Engineer: This site mixes greasy side chains with lysines and a polar loop, so a binder has to cover hydrocarbon without stranding charges or hydrogen-bonding groups. The target is a DUF3223 domain-containing protein from Comamonadaceae.

Target sequence: MAKSVTLTKSGRHWNTQTEARAHFSEMLGRYRKGQAVPIGKDHDDLLALLEIYDVSGSKRGCGVASFFLDEDREHEGNTNCFYVRRTDGSSEDFSVHKAAIFVSKLQSKK

Starting minibinder: GYSYEDYYYYYDFEEFYEQISQLIEQAYPKAKSPRKKKKLAELKKKLEKLYEKAKEVKKAKSKEEALKMAEEVMDDFFLILEDILDIIQED

In silico complex, binder last:
């Protein structure tokens, strides 16, 4: 499964899905529980990934205000994931690993 | 190593089901022809059957079987998604 991943809006390209997932795994490790992702490269990458992954728009809802890292409710313990903060203050989890896999498969189909 | 939790981490079938289901729900009232409404209803039925199949992945007897089933389910999710997007683009 050596599928490439391209995030045109943030200017990212990885030749394999594994490399894309490694990128986001390293990003997860740069933040602590409760920490907001500042405007910059990480924010741009998360937004670009989300805009492809969120085909219905339901994760973005009324609009994206920011991203933050917090505890993953699906995997109790020391597992963290990113969350999207919407413009109305609500939030929803955003698994970058699942999103990278989804985007890779979507982009391999024409 | 692979585990049953690993493939759920990679393939969130509930999330994909919700995304595709919401897309159908958004498209159905906007479809201008009975043909398009009928196709969307058929795709909803396919989606429901596929999601039931997706739930069986955790019952696989080996990690190789679970991964194979999960890949097939994901491929079918993408086929349904493509069909929905084609209908939306016709409008």
């Amino acid at each position: 499964m050596a599928k490439s991943v391209t995030l045109t809006k943030s200017g990212r390209h990885w030749n394999t899905q594994t490399e894309a997932r490694a990128h986001f795994s390293e990003m997860l490790g740069r933040y602590r529980k409760g920490q907001a992702v500042p405007i910059g490269k990480d924010h741009d990458d998360l937004l670009a990934l989300l805009e492809i992954y969120d085909v219905s728009g339901s994760k973005r809802g009324c609009g994206v205000a920011s991203f933050f890292l917090d505890e993953d409710r699906e995997h109790e313990g020391n597992t963290n994931c990113f969350y999207v903060r919407r413009t109305d203050g609500s939030s929803e989890d955003f698994s970058v690993h699942k999103a990278a896999i989804f985007v890779s498969k979507l982009q391999s189909k024409k | 190593g692979y585990s049953y939790e690993d493939y759920y981490y990679y393939y969130d079938f509930e999330e994909f089901y919700e995304q595709i289901s919401q897309l159908i729900e958004q498209a159905y009232p906007k479809a201008k022809s009975p043909r398009k409404k009928k196709k969307l209803a058929e795709l909803k039925k396919k989606l429901e059957k596929l999601y039931e199949k997706a739930k069986e992945v955790k019952k696989a007897k080996s990690k190789e079987e679970a991964l194979k089933m999960a890949e097939e389910v994901m491929d079918d999710f993408f086929l349904i998604l493509e069909d929905i997007l084609d209908i939306i683009q016709e409008d």

Analyst: All structures and outcomes here come from computer prediction, and none from experiment. The binder's first helix runs past the target's Tyr53, Lys98 and the loop around Ser56, while its third faces the target's Phe102, Lys105 and Leu106. This design is the initial baseline for comparison.

Engineer: What about asparagine in place of Gln19, with aspartate in place of Glu71? The glutamine hydrogen-bonds to the target's Asp54, Val55 and Ser56, and the glutamate pairs with its Lys105.

Analyst: Predicted binding is essentially unchanged, so the baseline stays. Asn19 bonds to target Ser56 and the Tyr53 backbone, and Asp71 keeps the salt bridge. Binder Glu15 also picks up target Lys98, and binder Leu23 settles against Val55. Both shorter side chains apparently still reach partners.

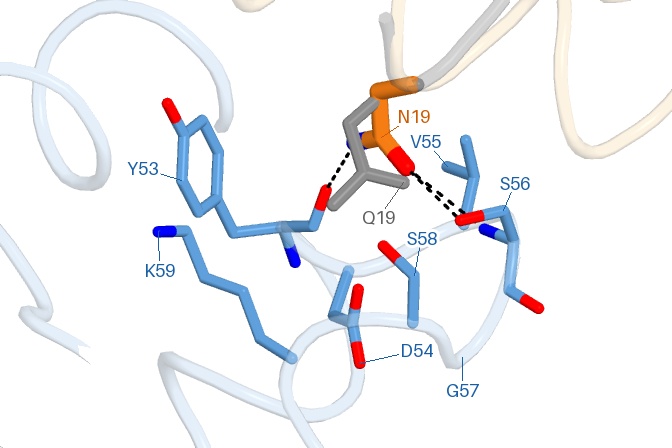
Asparagine in place of Gln19 beside target Tyr53 to Lys59, with the old side chain gray, the new one orange and the target's residues blue. Here and below, any dashes link polar atoms that lie close in one sampled model; the text counts only contacts that most of the models share.

Engineer: And aspartate in place of Tyr9, with tyrosine in place of Phe16? Tyr9 touches and hydrogen-bonds to target His97, while Phe16 rests on target Tyr53 and Phe102.

Analyst: The mutant scores level with the baseline and is set aside. Asp9 has no lasting partner, while Tyr16 keeps the aromatic packing and bonds to the target's Lys98 backbone. A loss and a gain may cancel, or both may be minor.

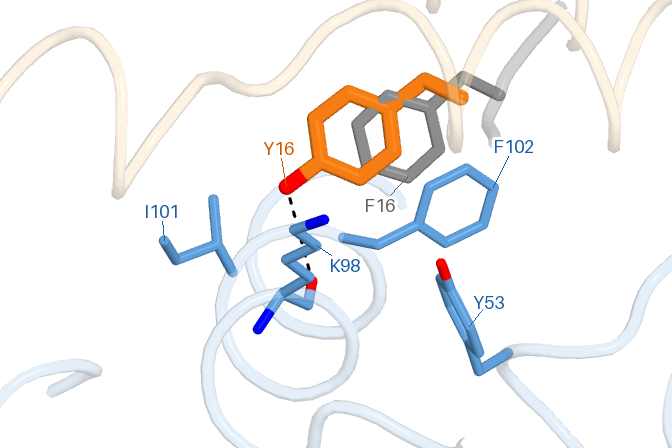
Tyrosine in place of Phe16, with target Tyr53, Lys98, Ile101 and Phe102.

Engineer: What does asparagine in place of Gln19 do alone, at that same loop contact?

Analyst: The calculation has no real preference, so glutamine stays. Asn19 again bonds to target Ser56 and the Tyr53 backbone, suggesting that either amide can satisfy the loop.

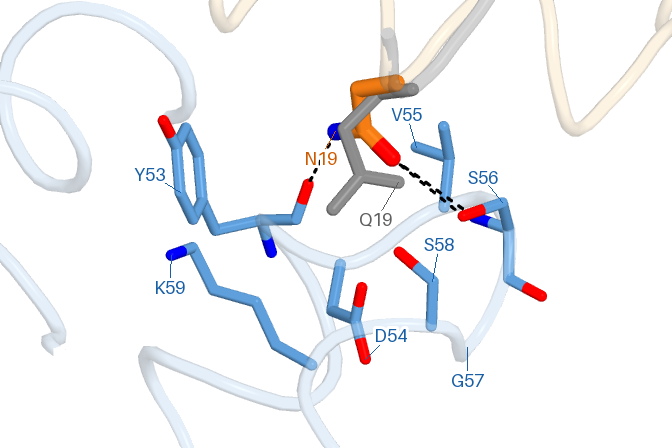
Asparagine in place of Gln19, with target Tyr53, Asp54, Val55 and Ser56.

Engineer: Consider lysine in place of Glu15 and glycine in place of Glu71. These glutamates form salt bridges with target Lys59 and Lys105, respectively.

Analyst: The pair is strongly disfavored by the calculation, and no reliable binding arrangement emerges. Lys15 would bring positive charge toward a target lysine, while glycine removes an acid and tends to loosen helices. Either could be responsible.

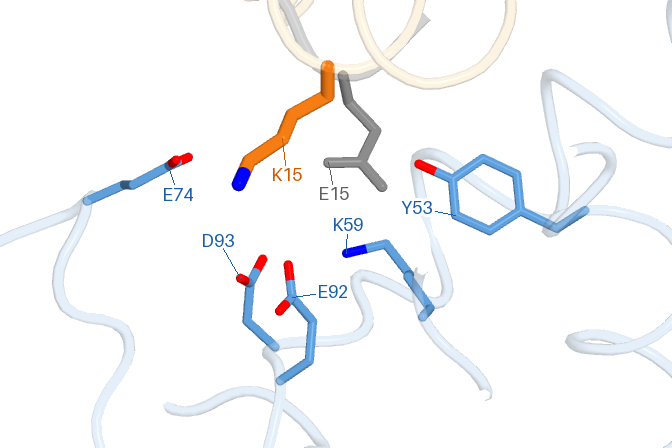
Lysine in place of Glu15, with target Tyr53, Lys59, Glu74 and Asp93.

Engineer: How about arginine in place of Gln19, the amide bonded to the target's loop?

Analyst: It is predicted to bind more weakly, and its placement is uncertain. Arginine is longer and can donate but not accept hydrogen bonds, so it plausibly fits the loop less well than either amide.

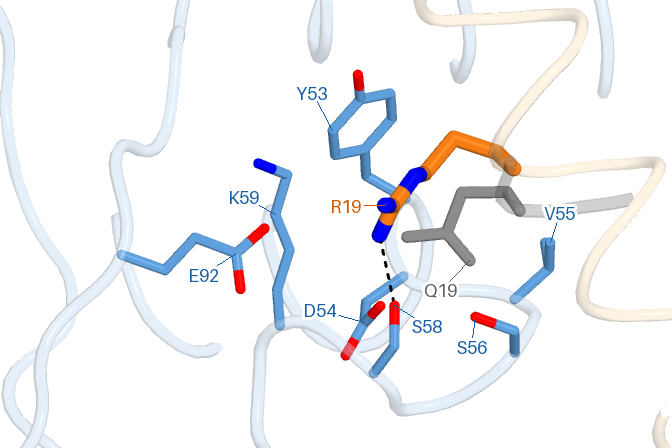
Arginine in place of Gln19, with target Asp54, Val55, Ser56 and Lys59.

Engineer: Take alanine in place of Tyr8 and asparagine in place of Leu23. Tyr8 only grazes target Lys98, and Leu23 brushes target Val55 and Ser56.

Analyst: Predicted binding is sharply reduced, with no dependable docking. Such light contacts don't explain the drop. One or both residues might support the binder's own fold.

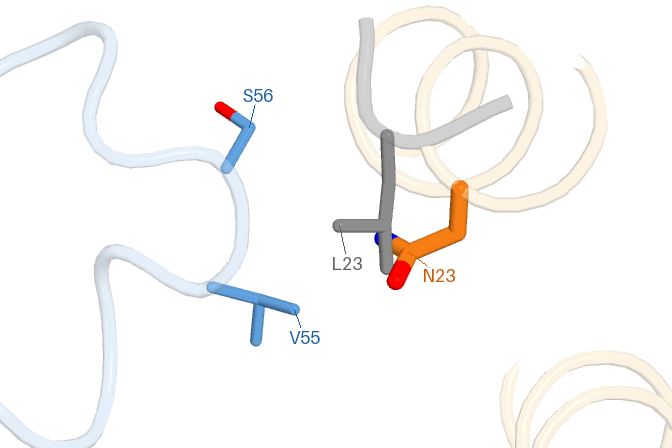
Asparagine in place of Leu23, with target Val55 and Ser56.

Engineer: What of arginine in place of Tyr10, with aspartate in place of Glu71? Tyr10 lies against target Ile101 and hydrogen-bonds to target Arg21, while Glu71 pairs with Lys105.

Analyst: This scores about the same, and the baseline holds. Arg10 sits near the like-charged Arg21, and Asp71 hardly reaches Lys105. The original contacts therefore seem dispensable in this setting.

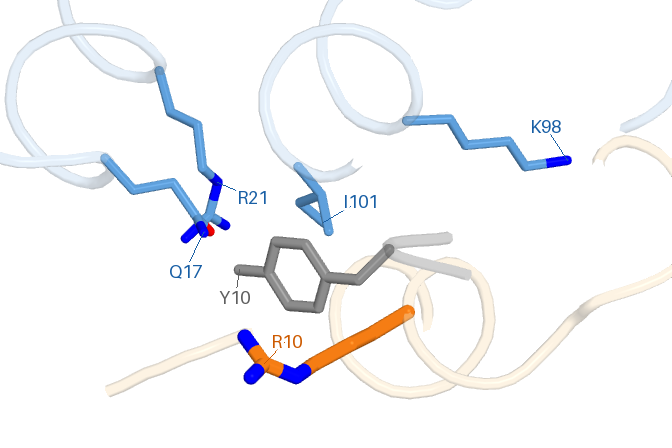
Arginine in place of Tyr10, with target Gln17, Arg21, Lys98 and Ile101.

Engineer: Suppose we have isoleucine in place of Gln19 and arginine in place of Leu81. Gln19 bonds to the loop, and Leu81 lightly touches target Phe102 and Leu106.

Analyst: That is predicted to destabilize the complex severely, leaving no trustworthy arrangement. Isoleucine's side chain cannot hydrogen-bond, and arginine brings charge to a greasy patch, but their effects can't be separated.

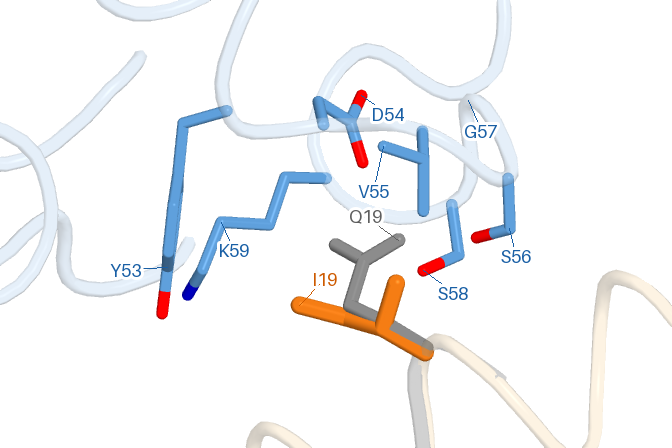
Isoleucine in place of Gln19, overlaid on the baseline's pose, with target Asp54, Val55 and Ser56.

Engineer: And tyrosine in place of Gln19 at the loop, with isoleucine in place of Phe78? That phenylalanine lies against target Phe102, Lys105 and Leu106.

Analyst: The mutant scores far below the baseline and has no well-defined position. A bulky ring may be unable to reproduce the amide's bonds, though this pair alone can't tell us which mutation matters.

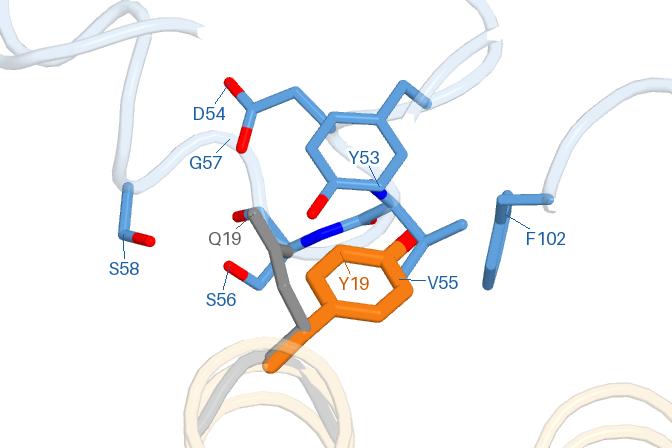
Tyrosine in place of Gln19, overlaid on the baseline's pose, with target Asp54, Val55, Ser56 and Phe102.

Engineer: What about aspartate in place of Glu15, with tyrosine in place of Phe16? Both touch target Tyr53; Glu15 also pairs with Lys59, and Phe16 meets Phe102.

Analyst: Predicted binding is improved, and this becomes the baseline. Asp15 forms salt bridges with target Lys59 and Lys98, despite the nearby acid Asp93. Tyr16 keeps the ring contacts, leans on Lys98 and bonds to its backbone. Engaging that lysine from neighboring positions may help, but neither mutation is isolated.

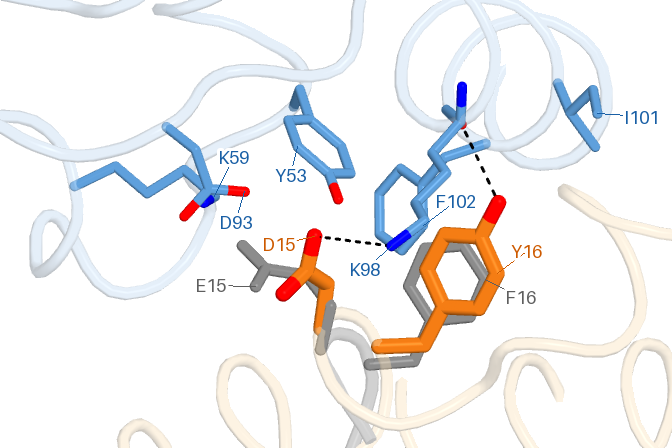
Aspartate in place of Glu15 and tyrosine in place of Phe16, with target Tyr53, Lys59, Asp93, Lys98 and Phe102.

Engineer: How does tyrosine in place of Phe78 fare? The ring now touches target Phe102, Lys105, Leu106 and Lys109.

Analyst: The calculation disfavors it. Tyr78 keeps Leu106 and Lys109 but loses Phe102 and Lys105, although binder Leu81 gains packing on target Val55. The added hydroxyl probably pushes the ring out of its nonpolar seat.

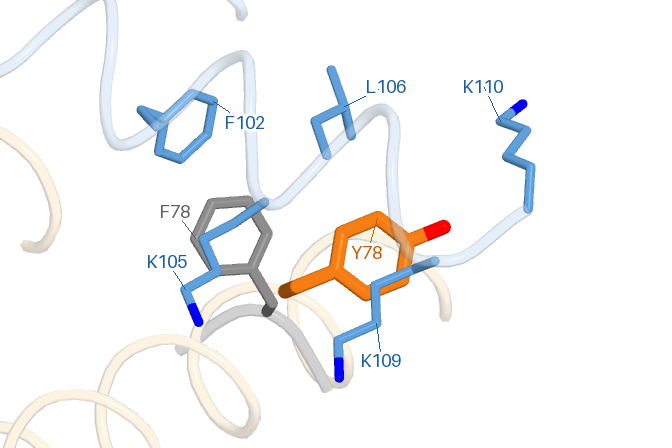
Tyrosine in place of Phe78, with target Phe102, Lys105, Leu106 and Lys109.

Engineer: Consider arginine in place of Tyr10 and tyrosine in place of Asp15. Here Tyr10 rests on target Ile101, and Asp15 pairs with target Lys59 and Lys98.

Analyst: It is predicted to bind much more weakly, without a credible docked structure. Arg10 is tolerated in the earlier mutant, so suspicion falls on swapping the acid for a bulky neutral ring, though the backgrounds differ.

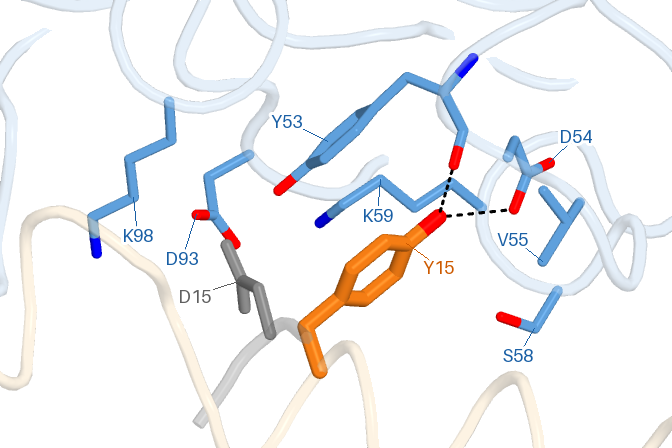
Tyrosine in place of Asp15, with target Tyr53, Lys59, Asp93 and Lys98.

Engineer: And histidine in place of Tyr10, with serine in place of Leu81? Tyr10 contacts target Ile101, while Leu81 skims target Val55, Phe102 and Leu106.

Analyst: Predicted binding is greatly reduced, and the binder can't be placed with confidence. Serine may leave a polar gap beside those greasy residues, but histidine could contribute too.

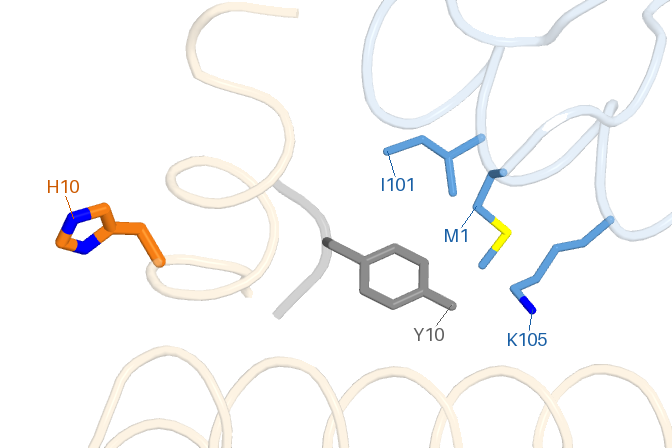
Histidine in place of Tyr10, overlaid on the baseline's pose, with target Met1, Ile101 and Lys105.

Engineer: What about valine in place of Leu81 alone, at the edge of that same patch?

Analyst: It scores far below the baseline, again with no reliable placement. Leucine's faint contacts don't account for that. Valine is shorter and less suited to helices, so reach or binder packing may matter. Changing this leucine could also explain the arginine and serine mutants.

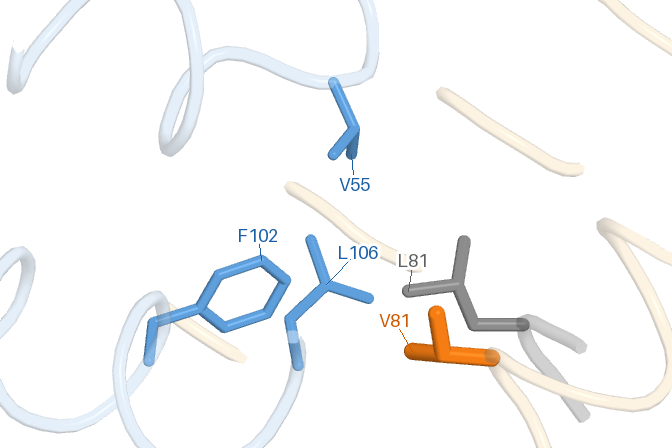
Valine in place of Leu81, with target Val55, Phe102 and Leu106.

Engineer: Take isoleucine in place of Phe78 by itself, facing target Phe102, Lys105, Leu106 and Lys109.

Analyst: This is predicted to stabilize the complex and is carried forward. Ile78 keeps all those partners, and binder Leu81 now packs against target Val55 and Phe102. A smaller nonpolar side chain may let the helix settle closer. That also points to Tyr19 as the likelier problem in the earlier pairing.

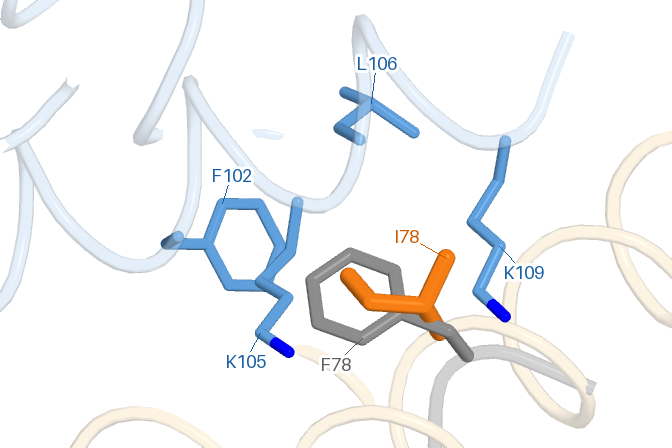
Isoleucine in place of Phe78, with target Phe102, Lys105, Leu106 and Lys109.

Engineer: What of serine in place of Asp12, with leucine in place of Glu82? Asp12 pairs with target Lys98, and Glu82 makes only glancing contact with target Lys109 and Lys110.

Analyst: The pair is favored by the calculation and becomes the baseline. Ser12 hydrogen-bonds to target His75, and Leu82 lies against Lys109, probably along its hydrocarbon stem. Binder Asp6 gains a salt bridge with target Arg21, while binder Tyr9 leaves His75 and Asp15 nears the target's acidic Glu74. The new contacts seem to outweigh the losses, but neither mutation can claim the gain alone.

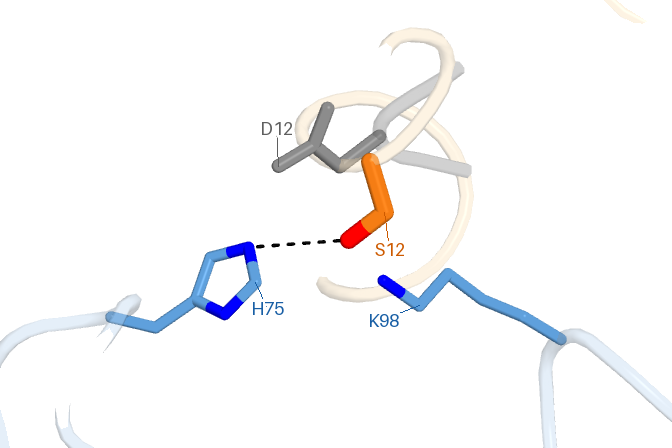
Serine in place of Asp12, with target His75 and Lys98.

Engineer: And methionine in place of Gln26, which hydrogen-bonds to the backbone of target Ser56?

Analyst: Predicted binding is about unchanged, so glutamine remains. Met26 rests against Ser56, perhaps making up for the lost bond. Binder Glu5 takes over target Arg21 from Asp6, and binder Tyr8 loses its packing on target His75.

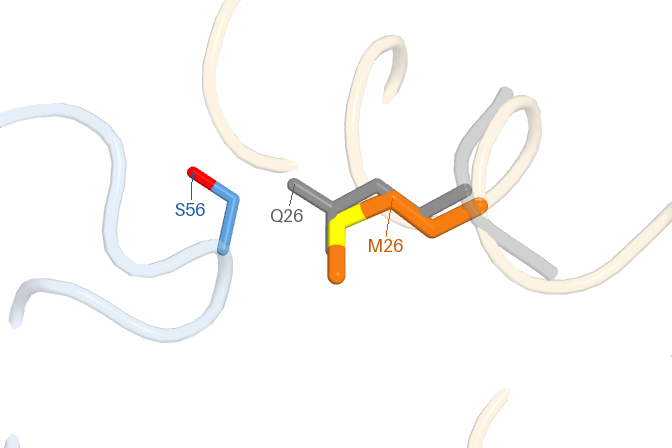
Methionine in place of Gln26, with target Ser56.

Engineer: Which design comes out best overall?

Analyst: The one carrying Ser12, Asp15, Tyr16, Ile78 and Leu82. It scores far above the start, with a confidently predicted interface.

Final sequence: GYSYEDYYYYYSFEDYYEQISQLIEQAYPKAKSPRKKKKLAELKKKLEKLYEKAKEVKKAKSKEEALKMAEEVMDDFILILLDILDIIQED

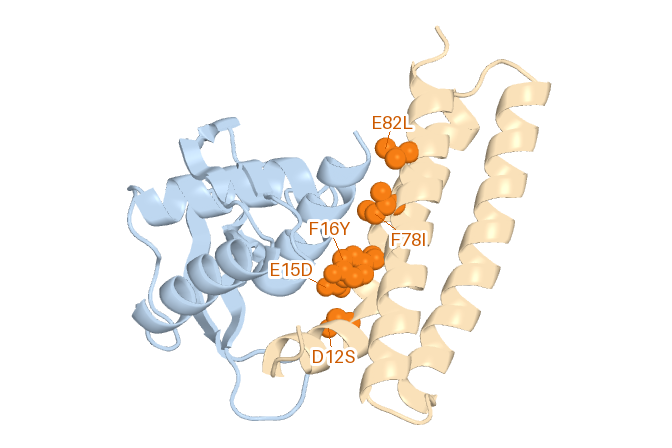
The final complex, with the target pale blue, the binder pale orange and the side chains that differ from the start as orange spheres.

Engineer: So what does this target want from a binder?

Analyst: On the first helix, the predictions favor an acid at 15 near target Lys98, an aromatic ring at 16 against Tyr53 and Phe102, and an amide at 19 for the Ser56 loop. On the third, they favor isoleucine over either ring at 78 and leucine at 81, covering the patch around target Phe102. Binder Met74 adds packing, and acids at 71 and 75 meet target Lys105. Serine at 12 and leucine at 82 are favored as a pair, while positions 9, 10 and 26 look more forgiving.

The calculations argue against arginine at 19, tyrosine at 78 and valine at 81. Paired mutations also suggest avoiding bulky or greasy residues at 19, loss of the acid at 15, and replacing Tyr8 and Leu23 together. A light contact does not make a residue safe to change.